Side-chain changes in a minibinder designed against a phage tail protein

The target was a phage tail protein, or possibly one domain of it, with the sequence: MAVGSRLDPFSAFLFRVEVRGIVEGFFRECSGLESTIQVIEDPQFGRGMMGKLPGRIVYANLTLRQGLTPSMTLYQWHLQALQGTIQRVNGSILQVGPDGQRQLARWNFTNGWPTKYTGPSFNASNNELSIETFEIVHEGLERVM

The starting design was a helical minibinder of 83 residues: SEEEEKEVEEVEKILEKKIEKVKREPEEFSNETLEKIYFEIRAKVFEFLKRGNLEGAMRIANYYNYFVELLKEILKKRKKESQ

Folding the sequences together gives this model.
Amino acid sequence: MAVGSRLDPFSAFLFRVEVRGIVEGFFRECSGLESTIQVIEDPQFGRGMMGKLPGRIVYANLTLRQGLTPSMTLYQWHLQALQGTIQRVNGSILQVGPDGQRQLARWNFTNGWPTKYTGPSFNASNNELSIETFEIVHEGLERVM
Amino acid sequence: SEEEEKEVEEVEKILEKKIEKVKREPEEFSNETLEKIYFEIRAKVFEFLKRGNLEGAMRIANYYNYFVELLKEILKKRKKESQ
């Protein structure tokens, strides 16, 4: 059976990460493409809304797993945060088809900064392989495609 | 361009052959050799990305994905055998 000559949905990178418009990483999985308006419930507050009012907006962290970050850019960005300098940037998550070309969806995130990074590691002595993960806290998410 | 497409296809053929050999005969590859291949594929993805060939970078990255899954299985087995 030919290896890598057929795109396999379970083996394909389905998400691209762009930071400041530059492609910085490829990931198989992304979670947290969601937003929630918390509901405040008050029995005394039922004027036309039946006691349900909009609360604050909550954004889940963007968690990107099973990845490849070819340059040092995402690592350096996370290192700055570890050192106490939070550099907030705008970026995008693009969901693509298995061939990597057809854009299926695009989300823009606002004022993101990385709370977690797991870099590439191959420990030959311990037979261990670490798969790249990147997690972004942000303050806005907009699906634009 | 046709020239860029041909270059990507040539890299794909080389990687496919290497990965298939590792899949068929994993016992013939040391961890050091597997590590070398692992980082070689990563470097090729970065090379195409730096040239602005996003399509090529993504295609080579899919070979990286497959090889990573293969490595997980090989290293898991070797870890058990070294206990």

The site combined exposed nonpolar side chains of the target, among them F26, L68, P70, F122 and L129, with charged ones such as R28, E128 and E132. The binder met it mainly through helices 2 and 3, while helix 1 lay near the target's N-terminus. All structures and binding effects described here were computed, not measured, and may be mistaken. Each mutant was built on and compared with the current lead, the best design up to that point.

1. E16D, in binder helix 1, was predicted to be neutral. The glutamate had only grazed target A2, V3 and S5, whereas the shorter aspartate lay against A2 and V3 and formed a hydrogen bond to the V3 backbone. Contacts with this end of the target apparently counted for little, and the starting design remained the current lead.

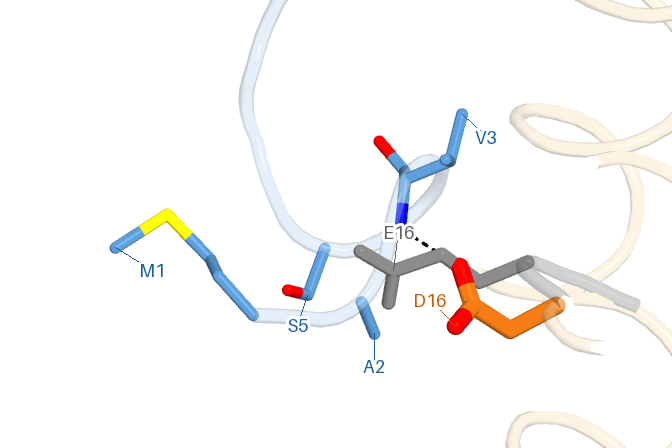
Binder E16D near target A2, V3 and S5, with the old side chain in gray, the new one in orange and target residues in blue. Throughout, dashed lines are the polar contacts of just the one model drawn; a bond that most other predictions lack is treated as absent in the text.

2. With E20D, one turn further along helix 1, predicted affinity was essentially unchanged. Both acidic side chains merely brushed target V3, so shortening the residue had little to disturb. The mutation was not kept.

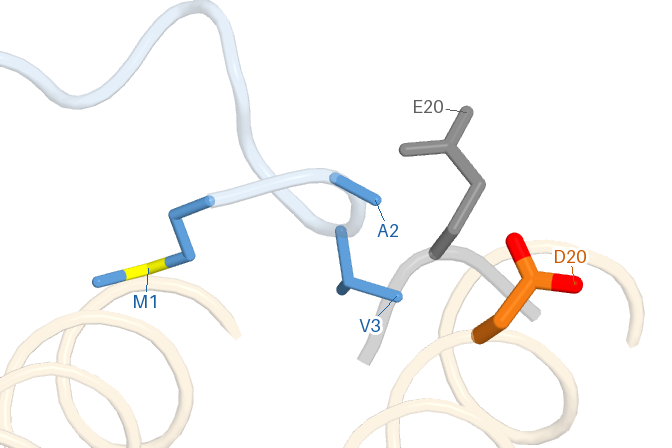
Binder E20D beside target M1, A2 and V3.

3. M58G, in helix 3, was also predicted to be neutral and was set aside. The methionine had rested on target R16 and F26, while glycine made only a glancing contact with target L14. Since removing the whole side chain carried no evident cost, its bulk seemed dispensable.

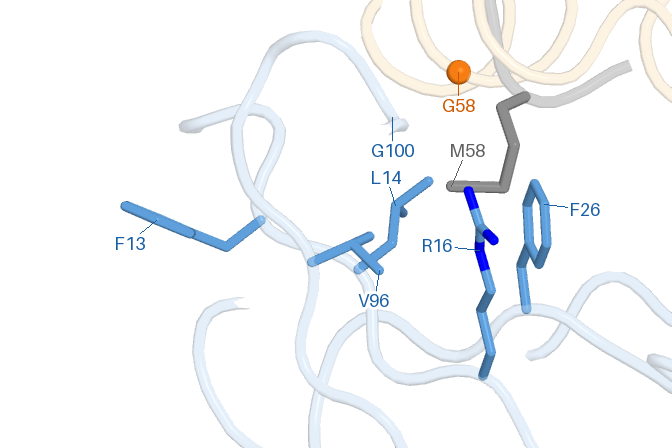
Binder M58G with target L14, R16 and F26.

4. Together, F39M in helix 2 and A61M in helix 3 were predicted to impair binding, and were discarded. Binder F39 had scarcely reached target F122, and binder A61 had sat against target F13. The mutant could not be placed reliably on the target. Methionine may have been too large for the alanine's space, but the two mutations were not separated.

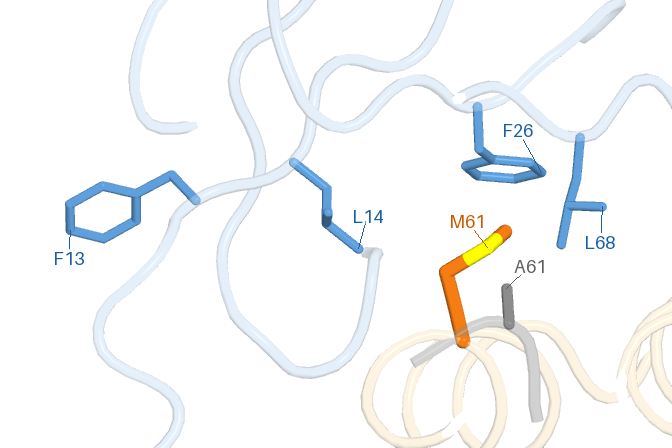
Binder A61M among target F13, L14, F26 and L68.

5. The pairing of E20S in helix 1 with L49V in helix 2 was expected to hurt, and the current lead stood. Serine gave up a faint contact with target V3. Binder L49 had spanned target V23, F26 and P70, but the shorter valine no longer reached V23. Binder N65 also lost its hydrogen bonds to target R28. Poorer filling of the nonpolar patch was a plausible cause, although the serine could not be excluded.

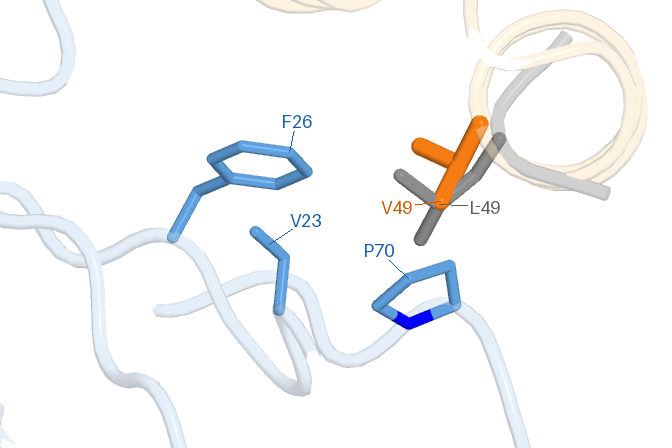
Binder L49V facing target V23, F26 and P70.

6. Predicted affinity rose with I19L in helix 1 and N65L in helix 3, and this mutant became the current lead. Position 19 lost its contact with target V3. Binder N65 had hydrogen-bonded to target R28 and the S11 backbone, whereas leucine lay against R28 and G67. Binder A61 exchanged target F13 for F26, and binder E69 lost its salt bridge to R28. Nonpolar packing may have served better than polar groups that are costly to strip of water, though neither mutation was tested alone.

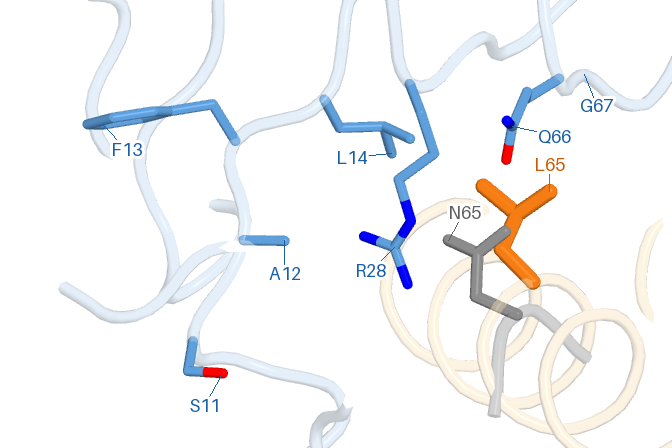
Binder N65L near target S11, F13, R28 and G67.

7. L49F was predicted to diminish binding and was not retained. In the current lead, the leucine touched target F26 and P70, and phenylalanine added V23. However, binder F46 lost contact with target S71, binder A61 with target F26, and binder R42 with the target T69 backbone. The rigid ring perhaps displaced its neighbours. Alongside the valine mutant, this suggested a preference for a side chain of leucine's size and shape.

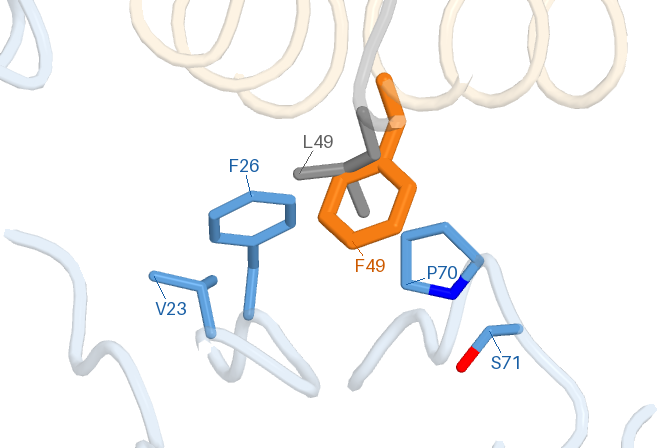
Binder L49F with target V23, F26, P70 and S71.

8. N62L, in helix 3, was predicted to be deleterious, so asparagine stayed. Its amide had formed a hydrogen bond with target R28, which leucine traded for contact with target L14. Binder Y63 also drew away from target F10. The asparagine-to-leucine exchange present in the sixth mutant thus did not transfer to this position, which seemed to favor a polar group.

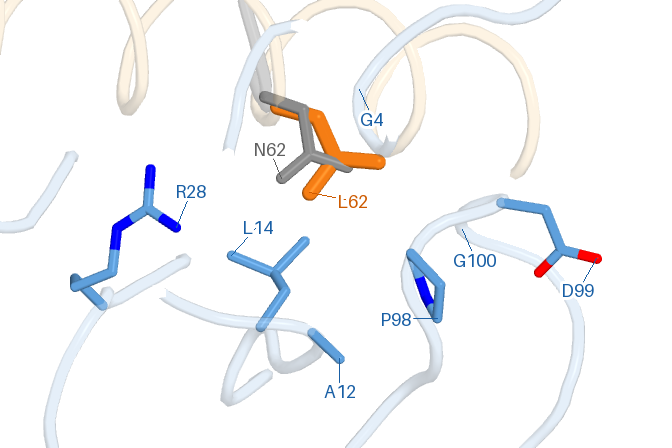
Binder N62L near target L14, R28 and P98.

9. Predicted affinity fell with L75Q, late in helix 3, and the mutation was dropped. Leucine had covered target F122 and N127, while glutamine touched L129 instead. On the neighbouring helix, binder L34 left target F122, and binder N31 lost its hydrogen bonds to target N127 and the A124 backbone. A polar amide was probably a poor partner for the F122 ring, loosening this end of the interface.

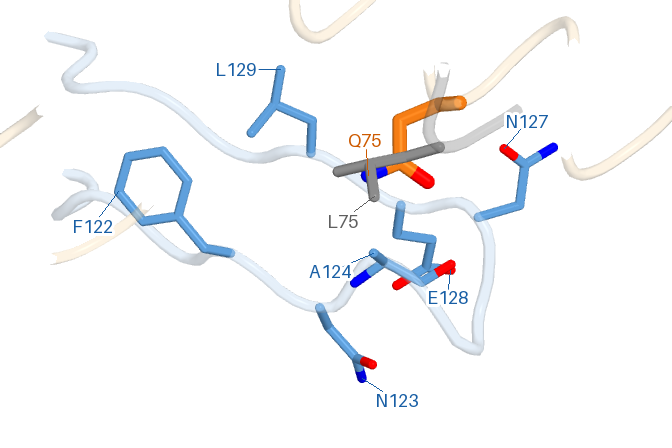
Binder L75Q beside target F122, A124, N127 and L129.

10. R42I and L49H in helix 2, combined with L54M and K79R in helix 3, were predicted to impair binding severely. No dependable bound arrangement emerged, and none was kept. Binder R42 had lain along target L68 and P120, hydrogen-bonded to the T69 backbone and formed a salt bridge with E132. Isoleucine could supply neither polar interaction. Binder L49 and L54 had both covered target F26, and binder K79 had paired with target E128, so the loss could not be assigned to one mutation.

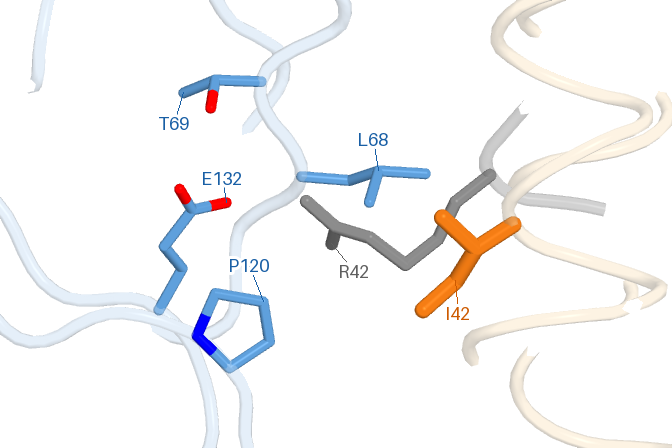
Binder R42I with target L68, T69, P120 and E132.

11. On its own, L54I was predicted to improve binding, and it entered the current lead. Leucine had contacted target R16, V23 and F26, and isoleucine kept only the first two. Binder A57 now met F26, and binder L65 gained target L14. Moving the side-chain branch closer to the backbone may have let the start of helix 3 settle more snugly.

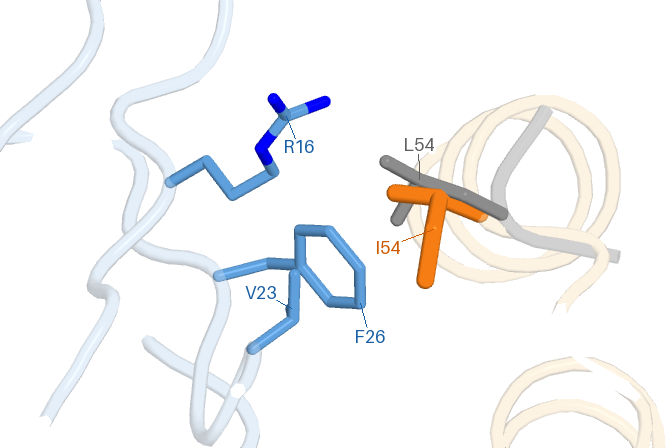
Binder L54I against target R16, V23 and F26.

12. A steep fall in predicted affinity followed R42A in helix 2 with V68I in helix 3, and both were discarded. Alanine removed the charge that had paired with target E132, while isoleucine enlarged a residue that had only skimmed target L129 and I131. The binding geometry became uncertain. Both mutants lacking binder R42 had now fared very poorly, which implicated the arginine without isolating its effect.

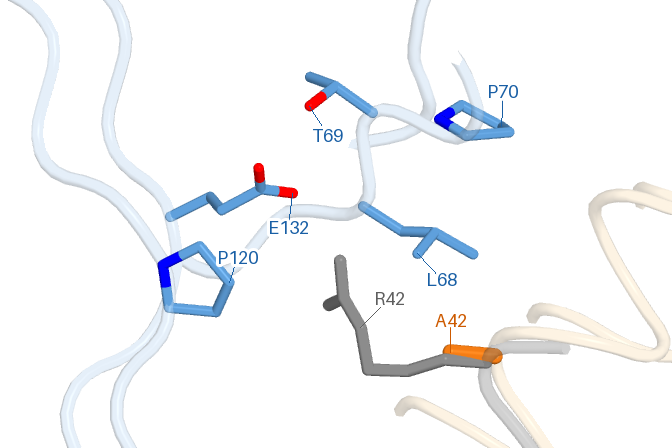
Binder R42A near target L68, T69, P120 and E132.

13. K72A, in helix 3, was predicted to be neutral, leaving the current lead unchanged. The lysine had leaned on target I131, whereas alanine hardly reached target L129. Binder E69 regained its salt bridge to target R28. Either the lysine contributed little or the restored pairing offset its loss.

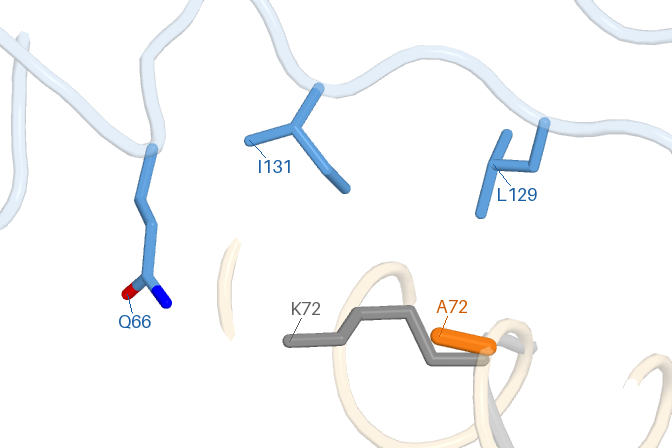
Binder K72A with target Q66, L129 and I131.

14. E35F, in helix 2, was expected to hurt badly and was not adopted. The glutamate had lain against target F122 and A124, but with phenylalanine no trustworthy complex was obtained. Although an aromatic partner for F122 might seem attractive, the ring possibly lacked room where a slender, flexible side chain had fitted.

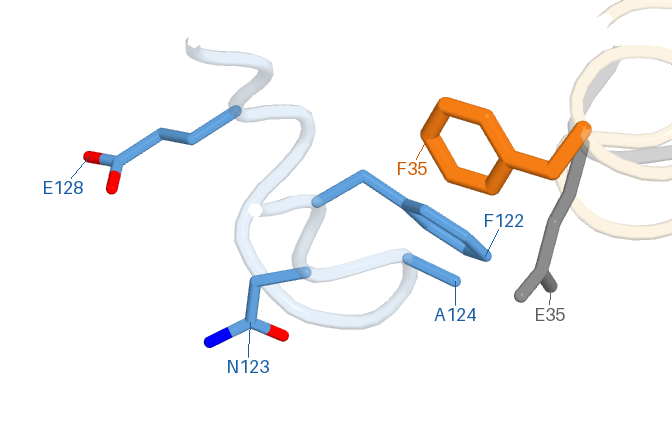
Binder E35F beside target F122 and A124.

15. E69D, in helix 3, was predicted to boost binding and was carried forward. The glutamate had made only a marginal contact with target Q66, whereas aspartate formed a salt bridge with target R28. The backbone of binder L65 also gained a hydrogen bond to R28. The shorter side chain presumably held the same charge in a better position, with less flexibility to give up on binding.

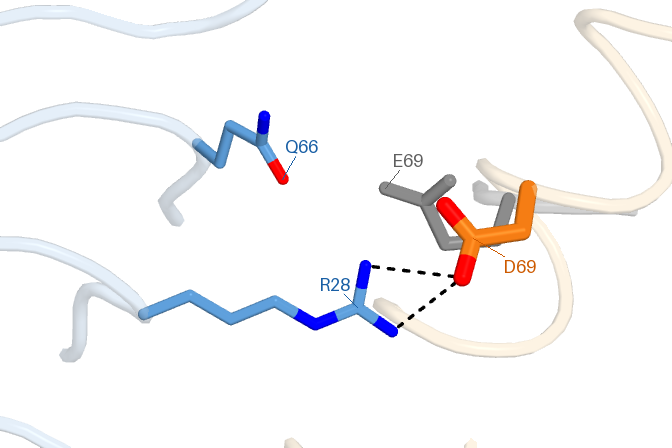
Binder E69D with target R28 and Q66.

16. Predicted affinity fell sharply for E35Q in helix 2 together with E55A, L65Y and K79G in helix 3, so the current lead was retained. Glutamine still touched target F122, and alanine kept target Q101 but lost G100. Tyrosine added hydrogen bonds to the backbone of target F26, Q66 and L68. Glycine abolished the salt bridge to target E128 and may have weakened the helix, while binder Y64 lost a hydrogen bond to target E132. Whichever mutation was responsible, the new hydrogen bonds did not compensate.

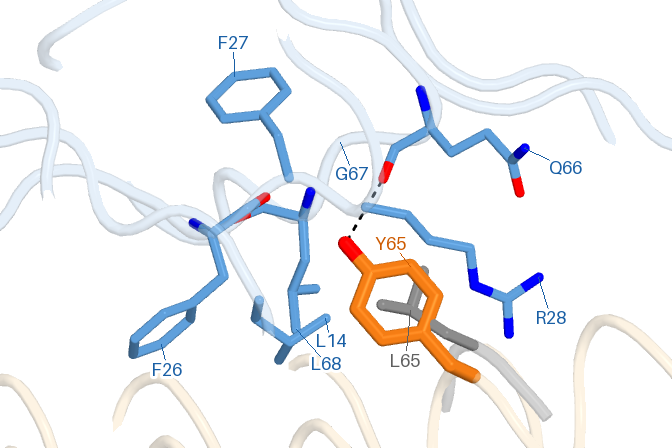
Binder L65Y among target F26, R28, Q66 and L68.

17. The combination of E16D in helix 1, Y38F in helix 2, and M58A and Y63M in helix 3 was predicted to be beneficial, and all four were kept. Binder Y38 had contacted target F122 and L129, and phenylalanine extended this to P120 and I131, perhaps because it had no hydroxyl to bury. Alanine at 58 retained only target F26, methionine at 63 largely withdrew from target F10, and position 16 had no stable contact before or after. Binder V45 gained target F26, and binder V68 gained target I131. Y38F offered the clearest structural explanation, but its share was not established.

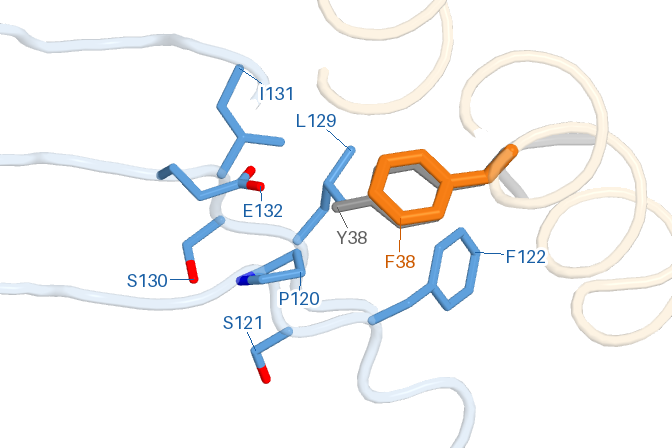
Binder Y38F with target P120, F122, L129 and I131.

This last mutant was the best design overall, with a confidently modelled interface and much better predicted binding than the start. It carried E16D, I19L, Y38F, L54I, M58A, Y63M, N65L and E69D, giving the sequence: SEEEEKEVEEVEKILDKKLEKVKREPEEFSNETLEKIFFEIRAKVFEFLKRGNIEGAARIANMYLYFVDLLKEILKKRKKESQ

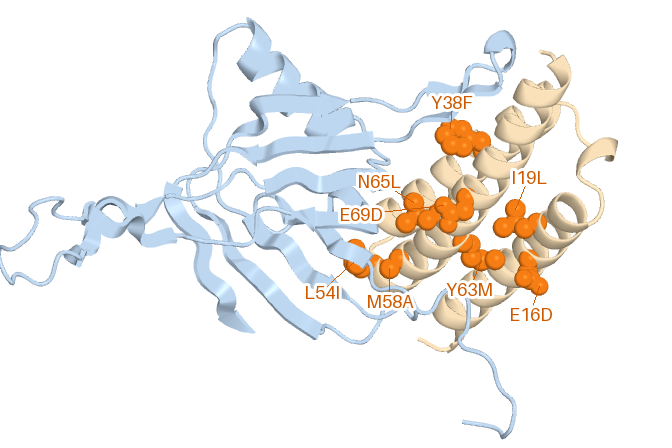
The final complex, with the target in pale blue, the binder in pale orange and side chains that differ from the start as orange spheres.

Taken together, the predictions favored close coverage of two nonpolar patches. Around target F122 and L129, the binder used L34, F38, L71 and L75, with a slender side chain at 35. Around target V23, F26, L68 and P70, it used V45, F46, a leucine at 49 and an isoleucine at 54, with alanines at 57, 58 and 61 lying against F26. Near target R28, the preferred binder residues were leucine at 65, aspartate at 69 and a polar asparagine at 62. Binder R42 and K79 supplied positive charges opposite target E132 and E128, although these two positions, like 38 and 65, were changed only in combination. Helix 1 and the long side chains at 58 and 72 appeared to matter little.

The predictions argued against aromatic rings at binder positions 35 and 49, glutamine at 75 and leucine at 62 and, less directly, against removing R42 or enlarging A61. They favored small adjustments of length and branching that suited the surrounding surface, while added bulk or extra hydrogen bonds gave no assurance of a better design.